# Two Helices Against a GTA-gp10 Family Protein: A Walk Through the Swaps

The last residue of this target is an arginine, and it sits inside the binding site. A chain end that carries a positive charge invites acidic partners, but it lies close to greasy surface that wants something quite different. The target is a GTA-gp10 family protein from Pelagibacterium, and the binder is an 88-residue minibinder.

Target sequence: MAIPTKGEHTVTVGAGEFTLAFTLGACAAIEGQFEGRGLQSILADVQGDDPKVTTLLVIIWAGLKKHHSLTLDEVGDLVTMEEAPLWGEAIAKGLASGSSEARGEANPRKAAKAR

Starting binder: SMETAEKILQIIRKTGKIINSVEDSMDDVLDLIDIVNELLKEDPNDKDLQKAYKSLSKIWFKLADIAQQLKALVIQLRFMKLYAIYKS

A model of the two together, with the target as the first chain:
Amino acid sequence: MAIPTKGEHTVTVGAGEFTLAFTLGACAAIEGQFEGRGLQSILADVQGDDPKVTTLLVIIWAGLKKHHSLTLDEVGDLVTMEEAPLWGEAIAKGLASGSSEARGEANPRKAAKAR
Amino acid sequence: SMETAEKILQIIRKTGKIINSVEDSMDDVLDLIDIVNELLKEDPNDKDLQKAYKSLSKIWFKLADIAQQLKALVIQLRFMKLYAIYKS
């Protein structure tokens, strides 16, 4: 099975194997947790001085949504502090792969609007 | 350790400054693309202007990819910082 498949990355932790996928549906799920905020505003919190742990958990939860049926509370129980670096690496790889150059045709002005 | 967490925070801050600089450059490239598109309105078949547009578009998307990779790195660093605090 070829890896990665458009931003899909598998993380292996004590509880098993989990596949992260940052689809448009994952992006919408993140936005749904943060009343009226767009994805770029929410991700900017991660760049700030004191992001909430909840924001990090929501990102993981949304990445798991395509392949796993977990609630945010269940993701919170799944992600242990001991294994946090494994999750961080997987999230980073999933987000970086999902940012691959827009397929053909997109022009920069249109792409900038969508960001 | 808390010392490790503080060093990671410094890396996050520097990475954030780099992201801002890349995004500022992307805005400048969009301004250049706007200029080229205005010139193309007057001479739509100018092959040098068409090539300039394609090159600037390619550059913009390369910068966008760099910014996205740096943002992904910041997220990874946040988890590393949490772990460093946990182990202190």

Everything here, structures and outcomes alike, came out of a computer model; nothing was tested at the bench.

That last residue is the target's Arg115. In the starting design, Glu23 on the binder's helix 1 paired with it, while Asp34 paired with the target's Arg109 and Arg13 with its Asp49. Helix 2 supplied much of the greasy contact: Trp60 and Phe61 lay around the target's Pro108 and Ala111, and Phe79 sat against Leu56, Ile60, Ala84 and Gly88. Each variant below changed three residues of the best design so far, so pause after each set of swaps and make your guess.

## Gly16 to Asp, Glu23 to Leu, Phe79 to Gln

The first variant took glycine 16 to aspartate and glutamate 23 to leucine on helix 1, and phenylalanine 79 to glutamine on helix 2. Predicted binding was greatly reduced, and the starting design stayed in place. Gly16 had only grazed the target's Gln47, but Glu23 had held a salt bridge to Arg115, and Phe79 had filled the greasy patch. The model could not settle on a placement for the variant, so there were no new contacts to read. A likely reason is that polar glutamine is a poor stand-in for an aromatic ring on a nonpolar surface.

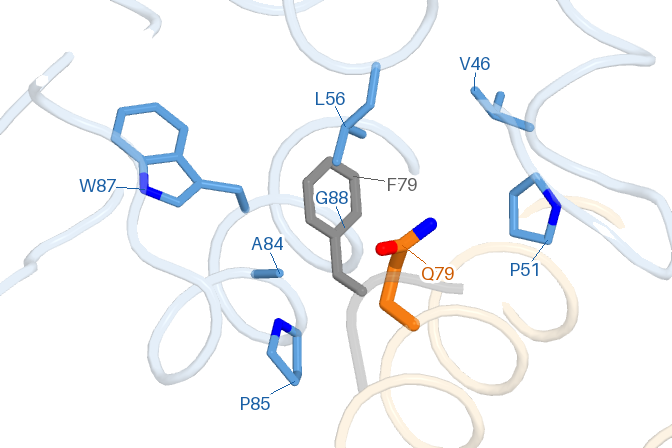
Close-up of Phe79 to Gln, old side chain in gray and new one in orange, with target residues including Leu56, Ala84 and Gly88 in blue. Only one of the repeated predictions is pictured each time, with dashes for its possible hydrogen bonds; the discussion ignores those that don't recur across predictions.

## Arg13 to Met, Ile19 to Val, Phe79 to Lys

Next came arginine 13 to methionine, isoleucine 19 to valine and phenylalanine 79 to lysine. Predicted affinity fell sharply, and the starting design was kept. Arg13 had paired with the target's Asp49, Ile19 had only brushed Gln47, and Phe79 was back in play at the same greasy patch. Again no trustworthy placement emerged. Methionine cannot replace arginine's charge, and lysine puts a charge among nonpolar neighbors; either may have hurt.

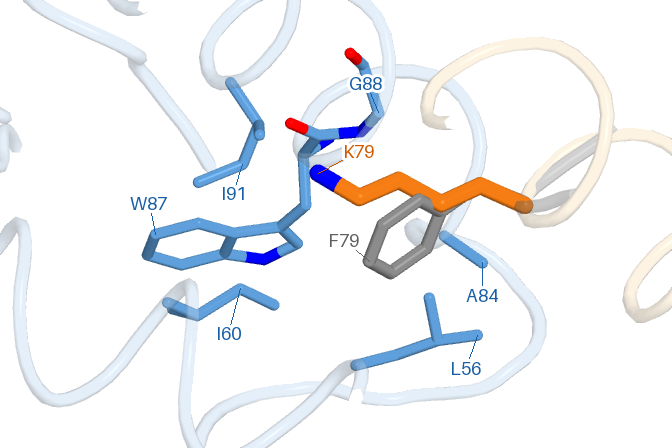
Close-up of Phe79 to Lys, the variant laid onto the earlier design's pose, with target residues including Leu56, Ile60, Ala84 and Gly88.

## Gln68 to Leu, Gln76 to Asn, Arg78 to Lys

This variant stayed on helix 2: glutamine 68 to leucine, glutamine 76 to asparagine, arginine 78 to lysine. Predicted binding was reduced, and the best design so far held. Gln68 had hydrogen-bonded to the backbone of the target's Leu95; Leu68 only skimmed Leu95, Gly98 and Ser99. Asn76 kept Gly88 and Ala92 and gained a hydrogen bond to the backbone of Glu89. Lys78 kept Arg78's hydrogen bonds to the backbone of Val46 and Gly48 but lost contact with Leu56. The lost hydrogen bond at 68, which leucine's side chain cannot make, may be part of the answer.

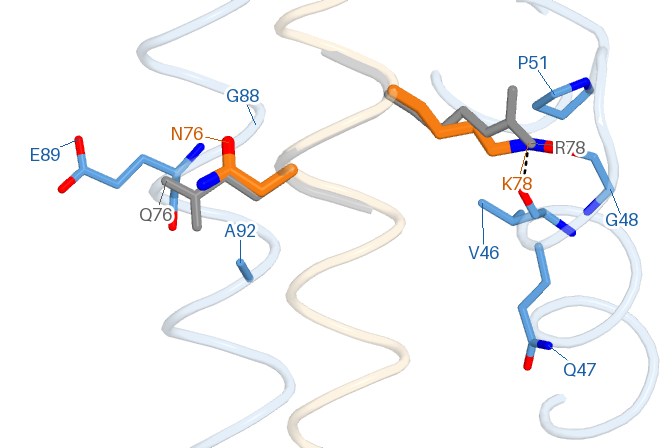
Close-up of Arg78 to Lys and Gln76 to Asn, with target residues including Val46, Gly48, Pro51, Gly88 and Glu89.

## Glu6 to Lys, Gln68 to Asp, Arg78 to Gly

Here the swaps were glutamate 6 to lysine on helix 1, and glutamine 68 to aspartate and arginine 78 to glycine on helix 2. Predicted binding was greatly improved, and all three swaps were carried forward. Residue 6 had no steady target contact before or after. Asp68 gave up the Leu95 backbone but bonded to Ser99 and formed a salt bridge with Arg115, a natural match of opposite charges. Gly78 is harder to explain: it lost Arg78's hydrogen bonds and only grazed Val46 and Leu56. On helix 1, Leu9 and Ile12 picked up contact with Gln47, and Ile12 also reached Val46. The three swaps came together, so none can claim the credit.

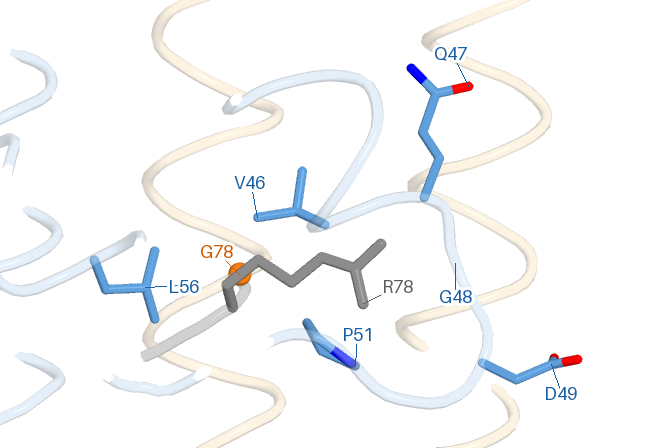
Close-up of Arg78 to Gly, with target residues including Val46, Gly48, Pro51 and Leu56.

## Leu9 to Phe, Arg13 to Tyr, Tyr83 to Lys

From the new best design, leucine 9 became phenylalanine, arginine 13 became tyrosine, and tyrosine 83, late in helix 2, became lysine. The variant was predicted to destabilize the complex badly, and it was dropped. The binder shifted on the target. Phe9 moved from Gln47 to Asp49, while Tyr13 found no steady contact where Arg13 had bonded to Gln47's backbone and paired with Asp49. Lys83 did pair with the target's Glu82, though it left Pro85. Losing the positive charge opposite Asp49 probably cost more than that new pair returned.

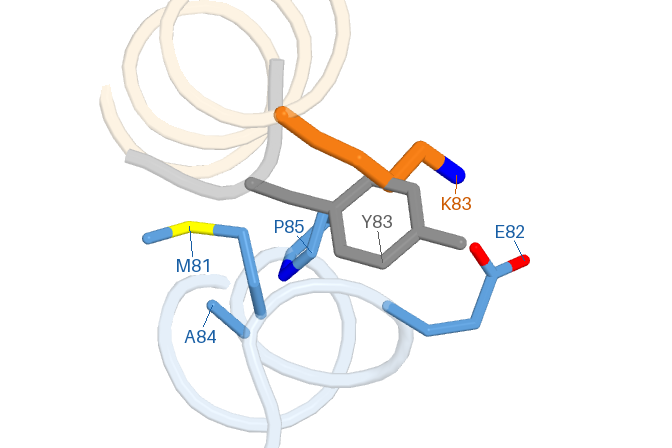
Close-up of Tyr83 to Lys, with the target's Met81, Glu82, Ala84 and Pro85.

## Leu9 to Ile, Leu30 to Glu, Ala64 to Ile

Now leucine 9 went to isoleucine, leucine 30 to glutamate, both on helix 1, and alanine 64 to isoleucine on helix 2. Predicted affinity dropped a long way, and the best design so far stood. The pose moved again. Leu30 had lain on the target's Pro108 and Arg109; Glu30 merely skimmed Lys110 and Lys113. Ile64 gained contact with Arg103, but Ile9 only grazed Asp49, and Glu23 lost its salt bridge to Arg115. The likeliest culprit on chemistry is a charged side chain replacing a greasy one beside a proline.

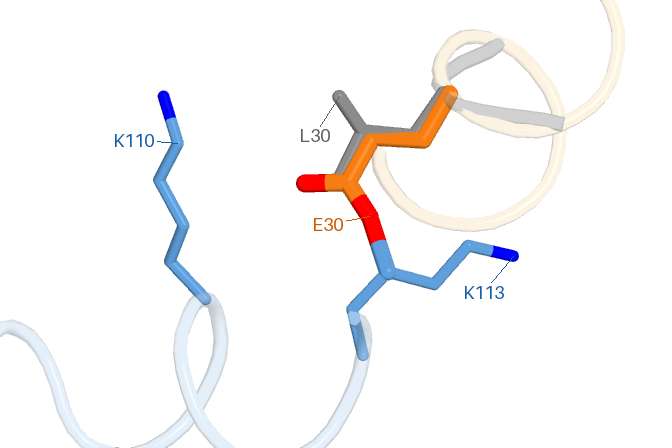
Close-up of Leu30 to Glu, the old binder laid onto the new pose, with the target's Lys110 and Lys113.

## Gln76 to Asp, Phe79 to Leu, Tyr86 to Phe

Three helix 2 positions changed: glutamine 76 to aspartate, phenylalanine 79 to leucine, tyrosine 86 to phenylalanine. Predicted binding was much reduced, and nothing was kept. Phe86 held Tyr86's contacts with Met81 and Glu82. Asp76 kept Gly88 and Ala92 but left Glu89. Leu79 still touched Leu56, Ile60, Ala84, Trp87 and Gly88, yet lost Ile59 and Ile91. Leucine is greasy but smaller than phenylalanine and has no ring, so it may have filled the patch less well.

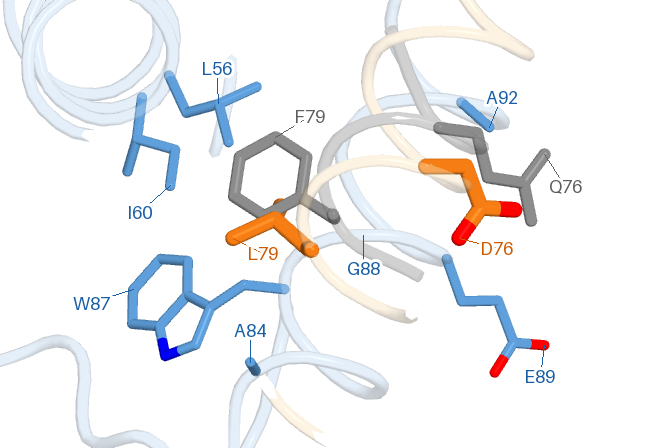
Close-up of Phe79 to Leu and Gln76 to Asp, with target residues including Leu56, Ile60, Ala84, Gly88 and Glu89.

## Glu23 to Met, Asp34 to Asn, Asp65 to Phe

Two acids on helix 1 were neutralized, glutamate 23 to methionine and aspartate 34 to asparagine, and aspartate 65 on helix 2 went to phenylalanine. Predicted binding was essentially unchanged, so the best design so far kept its place. Met23 lost the pair with Arg115, and Asn34 traded its salt bridge with Arg109 for a hydrogen bond. Phe65, however, lay on the target's Ser99, Ser100 and Glu101, where Asp65 had made only light contact. Perhaps the larger surface of phenylalanine offset the lost charges, though the swaps were never separated.

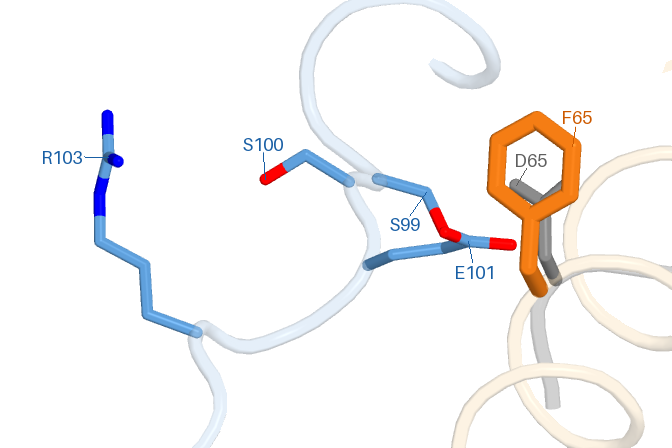
Close-up of Asp65 to Phe, with the target's Ser99, Ser100, Glu101 and Arg103.

## Phe61 to His, Ala64 to Ser, Phe79 to Asp

Helix 2 took three swaps: phenylalanine 61 to histidine, alanine 64 to serine, phenylalanine 79 to aspartate. The complex was predicted to be heavily destabilized, and the variant went no further. Phe61 had rested on the target's Ala106, Pro108 and Ala111, Ala64 had lightly touched Arg103 and Arg115, and Phe79 had covered its wide greasy patch. The model offered no dependable pose afterward. Two phenylalanines gave way to more polar side chains, one of them charged, which plausibly weakened both nonpolar contacts.

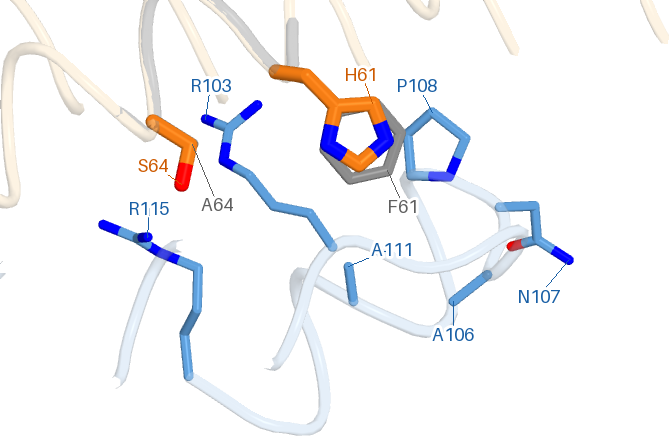
Close-up of Phe61 to His and Ala64 to Ser, the variant laid onto the earlier design's pose, with target residues including Arg103, Pro108, Ala111 and Arg115.

## Lys71 to Met, Phe79 to His, Leu82 to Ala

This time lysine 71 went to methionine, phenylalanine 79 to histidine and leucine 82 to alanine. Predicted affinity fell heavily, and the best design so far survived. Lys71 had touched the target's Leu43 while sitting uncomfortably near the like charge of Arg115, so removing its charge might have looked attractive. But Leu82 had covered Val53, Leu56 and Met81, next door to Phe79's patch. No reliable placement came back. Histidine is more polar than phenylalanine, and alanine is much smaller than leucine, so greasy contact was probably lost at both.

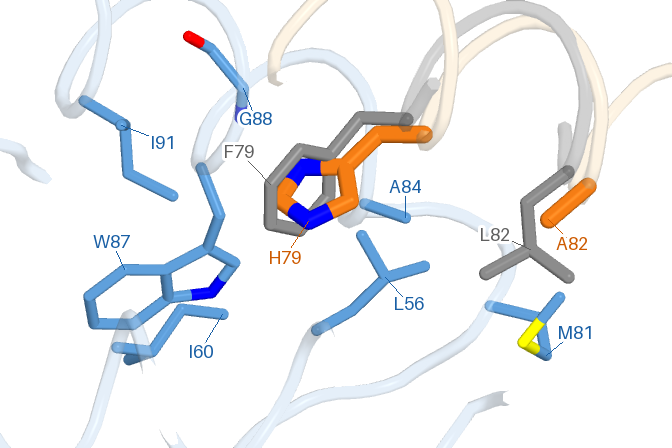
Close-up of Phe79 to His and Leu82 to Ala, with target residues including Leu56, Ile60, Met81, Ala84 and Gly88.

## Arg13 to Leu, Phe79 to Asn, Tyr83 to Trp

Here arginine 13 went to leucine, phenylalanine 79 to asparagine and tyrosine 83 to tryptophan. Predicted binding was again far weaker, with no change to the best design. Arg13 had paired with Asp49 and bonded to Gln47's backbone, Phe79 had held the greasy patch, and Tyr83 had lain on Glu82 and Pro85. The variant could not be placed with any confidence. Small, polar asparagine was likely a poor match for the nonpolar patch, though losing Arg13's charge may have mattered too.

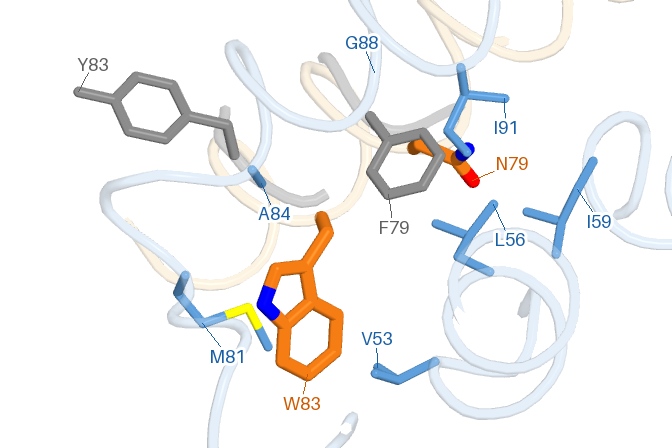
Close-up of Phe79 to Asn and Tyr83 to Trp, the variant laid onto the earlier design's pose, with target residues including Leu56, Met81, Ala84 and Gly88.

## Asn37 to Asp, Gln50 to Lys, Gly78 to Gln

Now came asparagine 37 to aspartate on helix 1, with glutamine 50 to lysine and glycine 78 to glutamine on helix 2. Predicted binding was improved, and this became the best design so far. Asp37 went from no steady contact to a salt bridge with the target's Arg109. Lys50, like Gln50, had none. Gln78 bonded to the backbone of Val46 and Gly48, as Arg78 once had, and lay on Pro51 and Leu56. New polar bonds at 37 and 78 probably helped, but their shares cannot be divided.

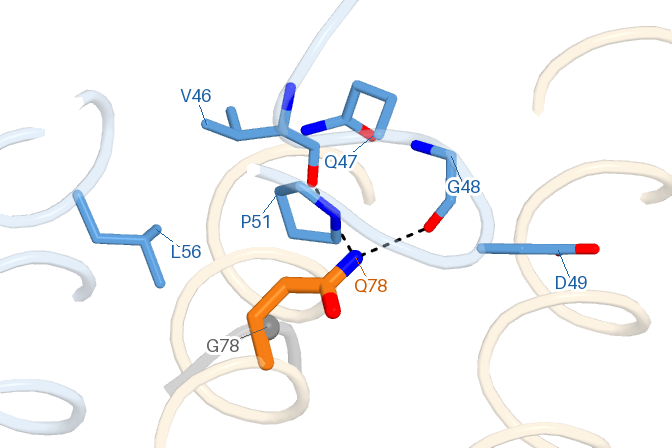
Close-up of Gly78 to Gln, with target residues including Val46, Gly48, Pro51 and Leu56.

## Leu9 to Lys, Glu23 to Asp, Val74 to Thr

Leucine 9 went to lysine, glutamate 23 to aspartate, and valine 74 on helix 2 to threonine. Predicted binding was reduced, and the swaps were set aside. Yet the contacts looked almost untouched: Lys9 stayed on Asp49, Asp23 kept the salt bridge with Arg115, and Thr74 stayed on Gln47. Nothing in that list explains the loss.

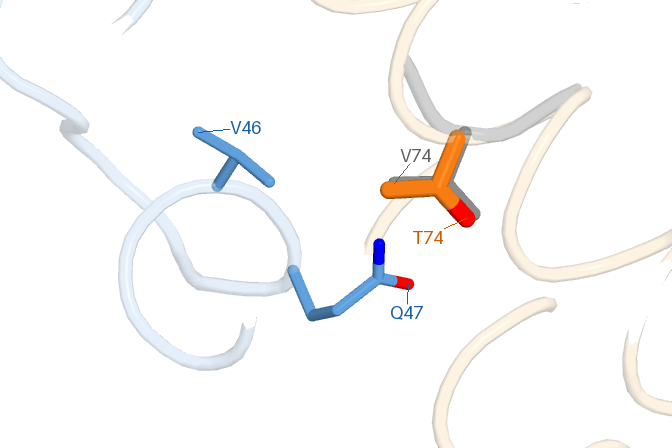
Close-up of Val74 to Thr, with the target's Val46 and Gln47.

## Leu9 to Arg, Asp68 to Glu, Phe79 to Trp

Leucine 9 became arginine, aspartate 68 glutamate, and phenylalanine 79 tryptophan. Predicted affinity fell, and the best design so far remained. Arg9 lost its steady contact, although Arg13 gained some with Asp49. Glu68 kept the pair with Arg115 and added Ser99. Trp79 even touched more of the target, adding Leu57 and Val79. Tryptophan is larger than phenylalanine, and that extra bulk may have come at a cost the contacts don't show.

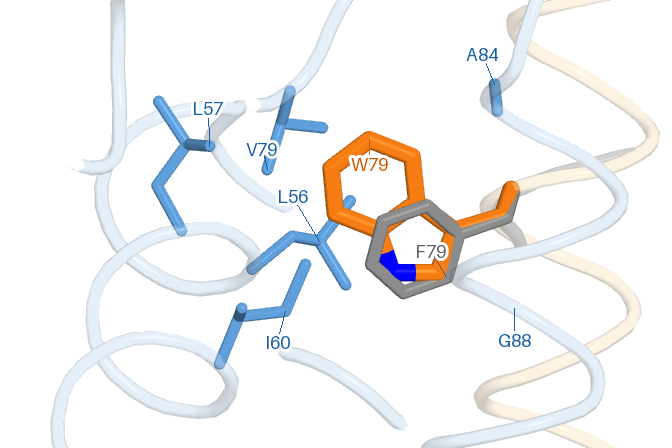
Close-up of Phe79 to Trp, with target residues including Leu56, Leu57, Ile60, Val79 and Gly88.

## Ile33 to Glu, Asp65 to Gln, Phe79 to Arg

Isoleucine 33 on helix 1 went to glutamate, aspartate 65 to glutamine, and phenylalanine 79 to arginine. The complex was predicted to be strongly destabilized, and the variant was rejected. Ile33 had sat on the target's Pro108, Asp65 had barely met Ser99 and Ser100, and Phe79 had held its usual patch. No believable pose was found. Charges had replaced greasy side chains at two nonpolar contacts, which fits the size of the fall.

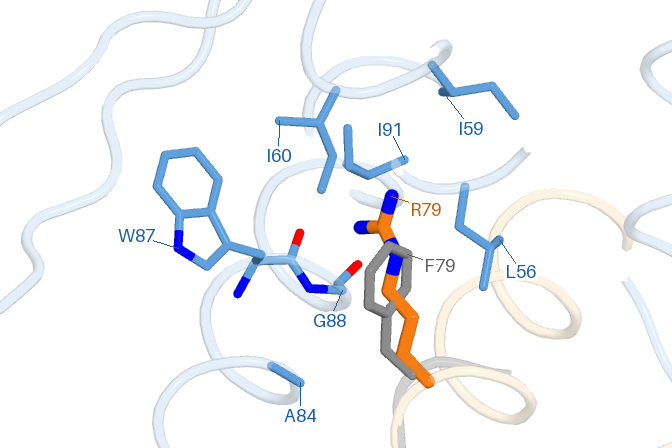
Close-up of Phe79 to Arg, the variant laid onto the earlier design's pose, with target residues including Leu56, Ile60, Ala84 and Gly88.

## Asp37 to Asn, Val74 to Gln, Phe79 to Tyr

The last variant returned aspartate 37 to asparagine, and took valine 74 to glutamine and phenylalanine 79 to tyrosine. Predicted binding was reduced, so the best design so far was left standing. Asn37 lost the salt bridge with Arg109, while Gln74 stayed on Gln47. Tyr79 gained a hydrogen bond to Leu56's backbone and touched Ile91, but left Ala84. The missing charge pair at 37 is one plausible reason.

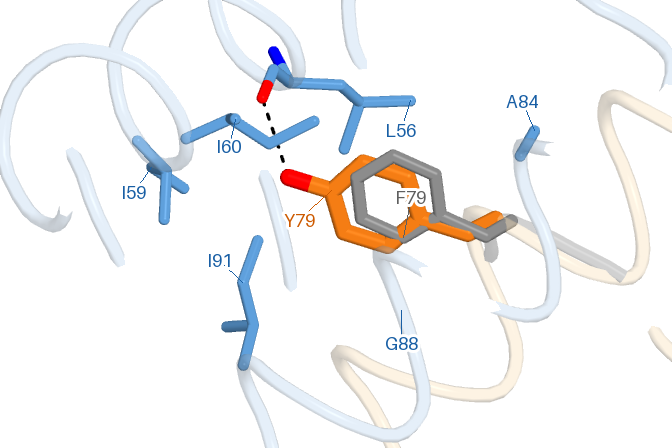
Close-up of Phe79 to Tyr, with target residues including Leu56, Ile60, Ala84, Gly88 and Ile91.

## The Design Left Standing

The overall best was the variant that brought in Asp37, Lys50 and Gln78, on top of the earlier Lys6 and Asp68. Its predicted binding was far better than the starting design's.

Final binder: SMETAKKILQIIRKTGKIINSVEDSMDDVLDLIDIVDELLKEDPNDKDLKKAYKSLSKIWFKLADIADQLKALVIQLQFMKLYAIYKS

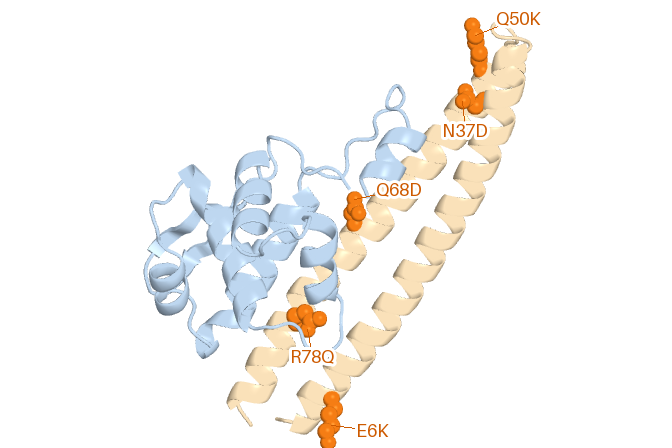
The whole final complex, target in pale blue and binder in pale orange, with the side chains that differ from the start as orange spheres.

## What This Target Wants From a Binder

The predictions favor phenylalanine at 79, against the target's Leu56, Ile60, Ala84 and Gly88. Every replacement tried there lost ground, always in company: the polar, charged and leucine versions by a lot, the tryptophan and tyrosine versions by less. Greasy side chains also look preferable at 30, 33 and 61, around Pro108, and at 82.

Around the arginines, the predictions favor acids. Aspartate at 68, facing Arg115, came in with a large gain, and both leucine and glutamate there sat in weaker variants. Aspartate at 37, facing Arg109, arrived with a gain and left with a loss. The acids at 23 and 34 are less clear-cut, since neutralizing both alongside Phe65 changed nothing. Arginine at 13, opposite Asp49, seems worth keeping: all three neutral replacements accompanied large losses.

At 78, a neutral glutamine that reaches the backbone of Val46 and Gly48 looks best so far, though glycine's earlier success remains unexplained. What to avoid, on these predictions, is a charge or a small polar side chain in the greasy patch, and a neutral residue opposite Asp49. Because swaps always came in threes, single changes at 37, 68 and 78 would be the most useful next test.